A tyrosine lay in the middle of the site on the target, a Complex 1 LYR protein domain-containing protein from Eumetazoa. Its ring offered a surface for packing and its hydroxyl a hydrogen-bonding partner, on a helical face where nonpolar side chains were bordered by basic ones.

Target sequence: MSNSTASQVLKLYRQMMKAGSQFPIYSYRAYALRRIKDAFKENKTVTDPDVINQLISKANHNLEIIKRQVALGHVYHHPKLIIETLPNQKKP

Starting binder, an 88-residue minibinder: SSEIIRLMKREGRKILKKAPKMSKKEAEAYAKEEVDIVAKQFGLSEEDAKYFFEVLQVALDEYFENGASKEEAEEIFEFFLDILEEYQ

Modelled complex:
């Protein structure tokens, strides 16, 4: 169980870093890779199996989003910059 | 066990110190050879030896492919050994 869980976390990290490294635009690639590393570091001390399974499920969902954004990134430039320029995100 | 994790950290740091003098392919082959020696010498399970090598591969990827410094590669290497220790 324990070695299997650690292996699942490591495999997921490798998959996410590989997917993120495929962003064609440097600023998105650097941000995605940094964000992946930060997410894993933020959850380092989690030991509850139910919480770990939830984090793994959430990470797999994020991996699919990253893969989709990479595919769209070859067509659409800087999707995070587009989001950052939307003025209605903080309506009073 | 904690003793095995400390051993992996010590031996992996030695491997990672030599990596900058090699290509990525050479560094991975060197790391594999060293992991096999360590596993035989200290009786690591096949599962632990595989994990040890895979964490070294992650660290080498960081260094050779993702622009990490040697120190940053060592940090991610030790991070995933800490993960293994937590889940023993």

The binder laid its third and fourth helices against this tyrosine, Tyr13, and its neighbours. Each candidate was made by mutating the working design, the best binder up to that point. All structures and binding outcomes described here were computed, and none was measured.

## Candidate 1: Phe79→Leu

Binder Phe79, on helix 4, rested against target Phe40, Lys41 and Lys44. Phe79→Leu was predicted to be favorable for binding and entered the working design. Leucine kept the same partners, and binder Phe80 now reached target Phe40, although binder Asp82 lost its packing against Lys44. The smaller side chain may have let the neighbouring ring settle closer.

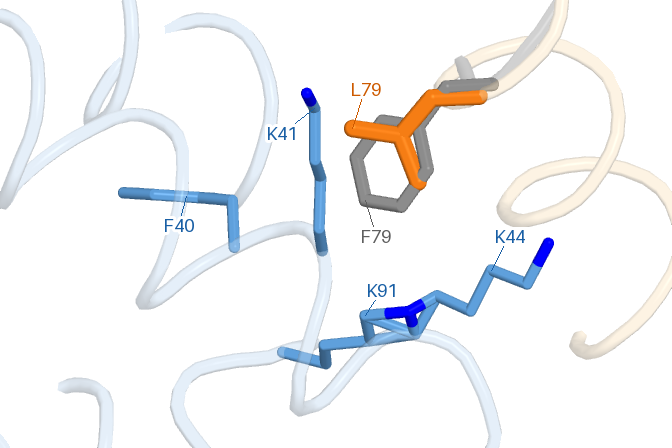
Phe79→Leu near target Phe40, Lys41, Lys44 and Lys91, with the old side chain gray, the new one orange and target residues blue. Dashes in these pictures mark polar contacts in a single prediction; only those that persist from model to model count as bonds in the text.

## Candidate 2: Ile76→Thr

One turn away, binder Ile76 touched target Tyr13 and Lys37. With Ile76→Thr engineered in, the target was expected to find the binder a tighter partner, and the mutation was kept. Threonine still met Tyr13 and formed a hydrogen bond to Lys37. A small polar side chain probably suited this boundary between a ring and a charge.

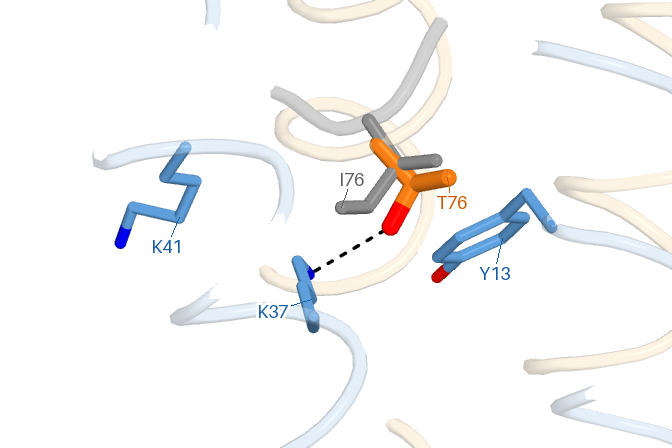
Ile76→Thr beside target Tyr13, Lys37 and Lys41.

## Candidate 3: Phe80→Asp

Binder Phe80, on helix 4, nestled among target Val9, Leu10, Tyr13 and Phe40. Once Phe80→Asp was introduced, predicted binding became far weaker, and phenylalanine stayed. The candidate could not be placed reliably on the target. Exchanging a large ring for a short carboxylate presumably left the nonpolar patch unfilled and facing a charge that is costly to bury.

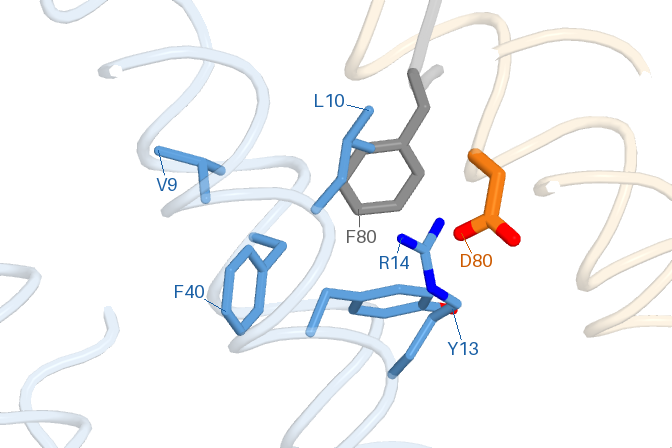
Phe80→Asp with target Val9, Leu10, Tyr13, Arg14 and Phe40.

## Candidate 4: Gln88→Tyr

Gln88, at the binder's C-terminus, only grazed target Asn3. Gln88→Tyr was predicted to come out about level with the working design and was not adopted. The tyrosine found no lasting contact, probably because the chain end offered little to hold it in place.

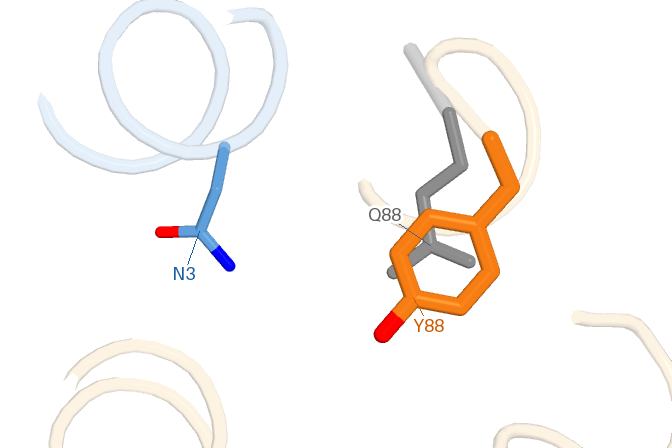
Gln88→Tyr near target Asn3.

## Candidate 5: Thr76→Tyr and Glu86→Ser

On helix 4, binder Thr76 touched target Tyr13 and hydrogen-bonded to Lys37, while binder Glu86 leaned on target Thr45. Together, Thr76→Tyr and Glu86→Ser were computed to be strongly unfavorable and were discarded.

Tyr76 lay against target Lys37 and Lys41 but no longer Tyr13, and Ser86 merely brushed target Lys44 and Thr47. Binder Glu62 and Phe80 lost packing against target Tyr13 and Val9, respectively. The bulky ring may have disturbed the centre of the interface, though neither mutation was tried alone.

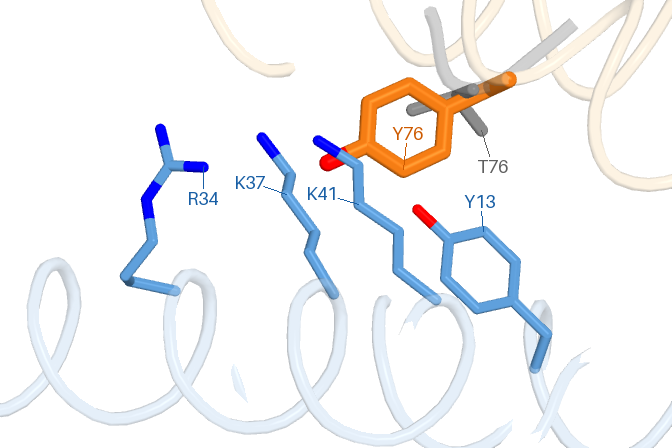
Thr76→Tyr with target Tyr13, Arg34, Lys37 and Lys41.

## Candidate 6: Leu84→Tyr

Binder Leu84, late in helix 4, contacted target Asn3. Leu84→Tyr left the binder an essentially unchanged partner in the prediction and was set aside. The ring met target Ala6 instead, while binder Tyr51 lost target Ser7 and binder Phe80 lost target Val9. Gains and losses may have cancelled.

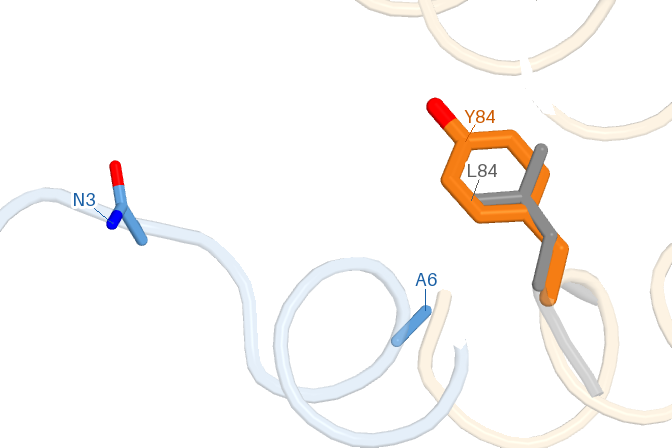
Leu84→Tyr beside target Asn3 and Ala6.

## Candidate 7: Glu62→Phe and Glu75→Met

Binder Glu62, on helix 3, hydrogen-bonded to target Tyr13 and lay against both it and Met17. Binder Glu75, on helix 4, touched target Lys37 and formed salt bridges with Lys37 and Lys41. With Glu62→Phe and Glu75→Met introduced, modelled binding became much weaker, and both were dropped.

No dependable bound arrangement emerged. Neither replacement could supply the polar interactions of a carboxylate, which plausibly mattered on this basic surface, but their separate costs remained unknown.

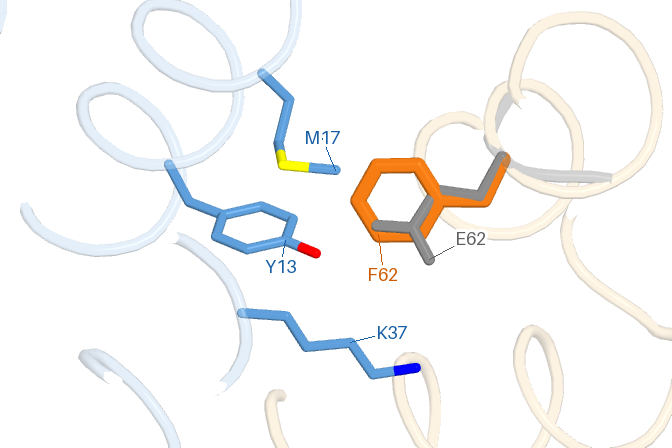
Glu62→Phe, laid onto the earlier design's pose, with target Tyr13, Met17 and Lys37.

## Candidate 8: Asp82→Glu and Tyr87→Leu

On helix 4, binder Asp82 formed a salt bridge with target Lys44, and binder Tyr87 covered target Thr5, Ala6, Thr47 and Ile52. Asp82→Glu with Tyr87→Leu was predicted to come out ahead of the working design, and both were carried forward.

Glu82 preserved the bridge, and Leu87 kept the tyrosine's partners except Ile52. Leucine may have fitted more easily, or glutamate reached more comfortably, but the contacts did not explain the gain.

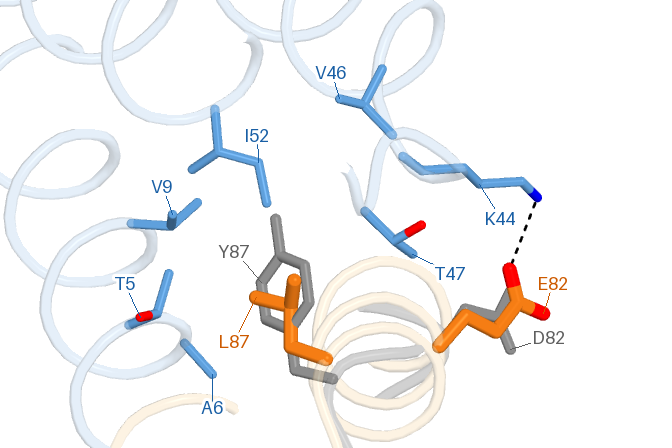
Tyr87→Leu and Asp82→Glu with target Thr5, Ala6, Val9, Lys44, Val46, Thr47 and Ile52.

## Candidate 9: Glu54→Asp and Glu82→Asp

Binder Glu54, on helix 3, skimmed target Leu10 and Arg14, while binder Glu82 paired with target Lys44. Glu54→Asp with Glu82→Asp was modelled as roughly neutral and was not retained. Both shorter acids kept those contacts, though binder Glu47 parted from target Met1. The apparent tolerance at position 82 suggested, without proving, that Leu87 lay behind the preceding gain.

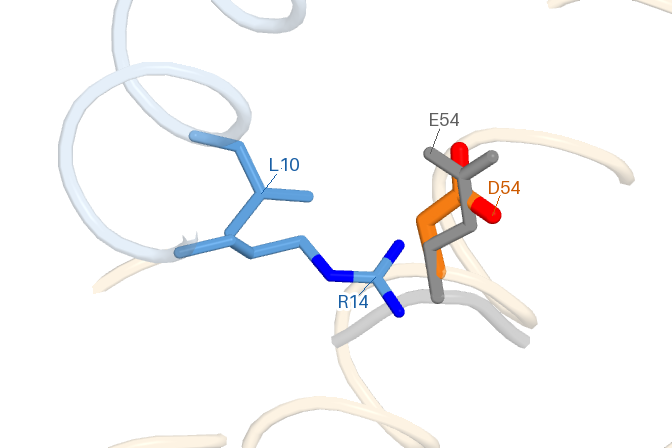
Glu54→Asp near target Leu10 and Arg14.

## Candidate 10: Ser2→Lys

Binder Ser2, on helix 1, had no stable contact with the target. After Ser2→Lys, the target was expected to find the binder much the same partner, so serine stayed. The contact of binder Glu47 with target Met1 lapsed, and lysine made no stable one of its own, apparently lying too far away.

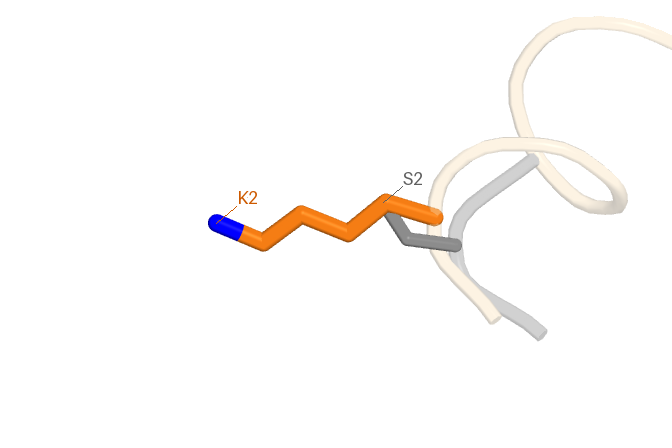
Ser2→Lys, with no target residue close enough to be drawn.

## Candidate 11: Leu84→Tyr in a new setting

In the working design that now carried Leu87, binder Leu84 rested on target Ala6. Leu84→Tyr made predicted binding neither appreciably tighter nor weaker and was again left out. Tyrosine touched both Asn3 and Ala6 of the target, while binder Glu47 lost target Met1. Extra bulk at this edge seemed to add little.

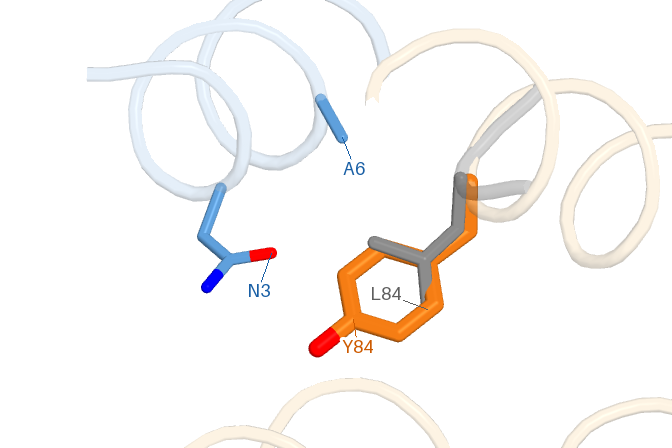
Leu84→Tyr with target Asn3 and Ala6.

## Candidate 12: Glu62→Asp and Glu86→Ala

Binder Glu62 hydrogen-bonded to target Tyr13 and contacted its side of the site through Tyr13 and Met17, while binder Glu86 met target Thr45. Glu62→Asp with Glu86→Ala was computed to finish about level with the working design, which stood.

Asp62 kept the hydrogen bond and gained a salt bridge to target Lys37, while Ala86 only grazed target Lys44 and Thr47. Binder Asn66 picked up target Met17, but binder Glu72 and Thr76 lost their hydrogen bonds to Lys37, and binder Glu47 left Met1. Keeping an acid at position 62 probably allowed one polar network to substitute for another.

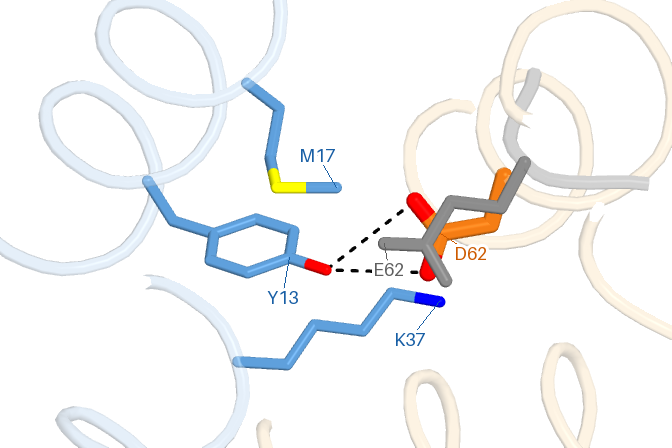
Glu62→Asp among target Tyr13, Met17 and Lys37.

## Candidate 13: Phe80→Ile

Binder Phe80 still occupied the patch formed by target Val9, Leu10, Tyr13 and Phe40. Phe80→Ile was predicted to be highly unfavorable and was rejected. As with aspartate, no trustworthy complex resulted. Nonpolar character alone therefore seemed insufficient, and the patch probably required the ring's reach and flat shape.

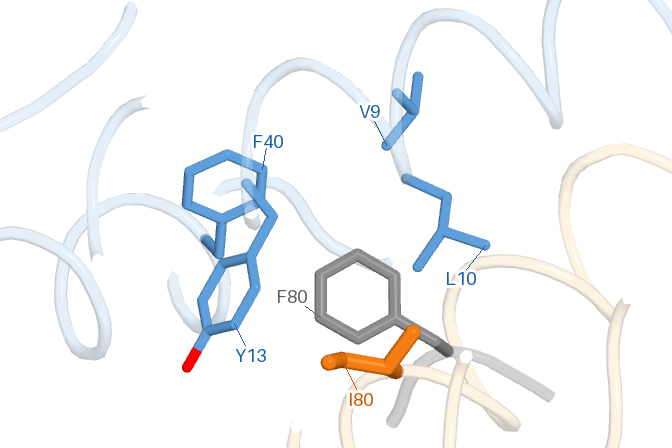
Phe80→Ile with target Val9, Leu10, Tyr13 and Phe40.

## Candidate 14: Tyr51→Val and Glu72→Asp

Binder Tyr51, on helix 3, spanned target Ala6, Ser7 and Leu10, and binder Glu72, on helix 4, shared a backbone hydrogen bond with target Lys37. Tyr51→Val with Glu72→Asp made the binder a looser predicted partner, and neither was kept.

Val51 touched only target Asn3, and Asp72 scarcely reached Lys37. Binder Glu54 and Gln57 gained hydrogen bonds to target Ser7 and Arg14, but binder Lys24 approached the like-charged Arg14. Binder Glu47, Glu62 and Thr76 lost packing against target Met1, Met17 and Tyr13, respectively. The interface appeared to have shifted, and either mutation could have contributed.

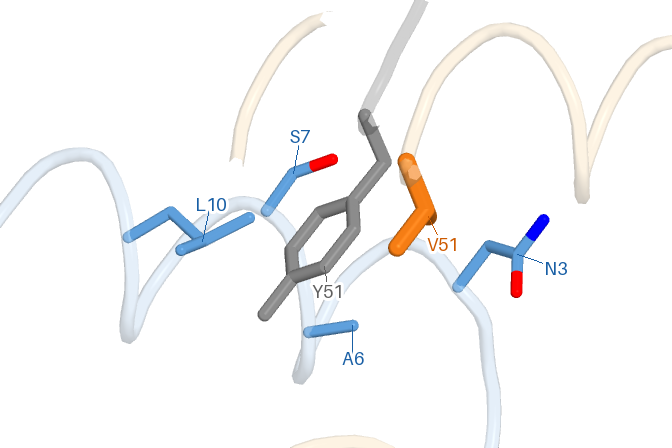
Tyr51→Val beside target Asn3, Ala6, Ser7 and Leu10.

## Candidate 15: Leu87→Glu

Binder Leu87 sat against target Thr5, Ala6 and Thr47. Once Leu87→Glu was introduced, modelled binding became weaker, so leucine remained. Glutamate touched Thr5 and hydrogen-bonded to the backbone of Thr5 and Ala6, and binder Ile83 gained contact with Ala6. Those bonds probably failed to repay the lost nonpolar packing and the cost of stripping water from a charge.

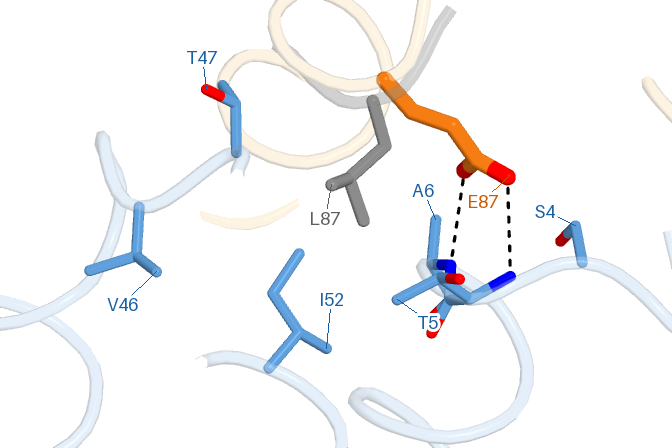
Leu87→Glu with target Ser4, Thr5, Ala6, Val46, Thr47 and Ile52.

## Candidate 16: Glu47→Ser and Leu79→Phe

Binder Glu47, on helix 3, touched target Met1, and binder Leu79 lay against target Phe40, Lys41 and Lys44. Glu47→Ser with Leu79→Phe was predicted to fall behind the working design and was not adopted.

Ser47 hydrogen-bonded to target Asn3, Phe79 kept leucine's partners, and binder Glu82 gained packing against Lys44. However, binder Glu62 lost target Met17, and binder Glu72 and Thr76 lost their hydrogen bonds to target Lys37. The result agreed with the earlier preference for leucine at position 79, although Ser47 may have shared the cost.

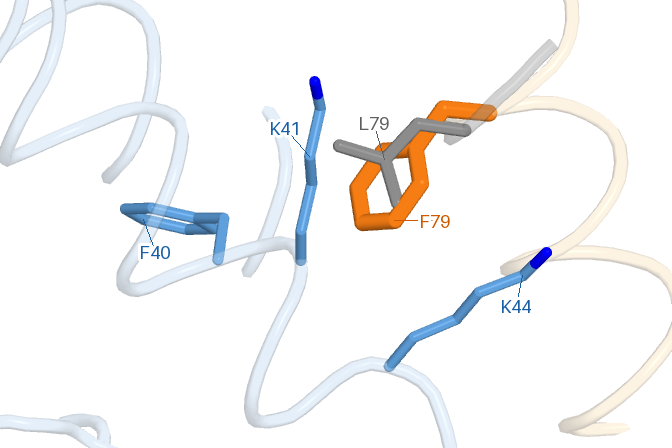
Leu79→Phe beside target Phe40, Lys41 and Lys44.

## The resulting binder

The best design overall was candidate 8, which carried Ile76→Thr, Phe79→Leu, Asp82→Glu and Tyr87→Leu. It was predicted to bind far better than the starting binder, and its interface was modelled with confidence.

Final sequence: SSEIIRLMKREGRKILKKAPKMSKKEAEAYAKEEVDIVAKQFGLSEEDAKYFFEVLQVALDEYFENGASKEEAEETFELFLEILEELQ

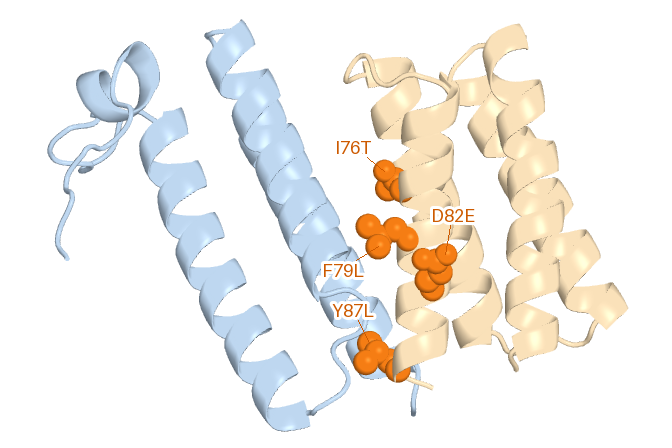
The whole final complex, with the target pale blue, the binder pale orange and side chains that differ from the start as orange spheres.

The predictions favored an interface built around binder Phe80, whose ring met target Val9, Leu10, Tyr13 and Phe40. Along helix 4 they preferred more compact side chains: threonine at 76, leucine at 79 and probably leucine at 87. Either acid at 82 could pair with target Lys44. On helix 3, binder Tyr51, Val55 and Val58 supplied packing, and an acid at 62 hydrogen-bonded to target Tyr13. The valines were never varied, and support for Tyr51 and the acids at 62 and 75 came only from paired mutations.

The predictions were largely indifferent to the changes tried at binder positions 2, 84 and 88. They argued against replacing the ring at 80 or putting an acid at 87 and, less certainly, against bulky rings at 76 or 79 and the removal of the acids facing target Tyr13 and the nearby lysines.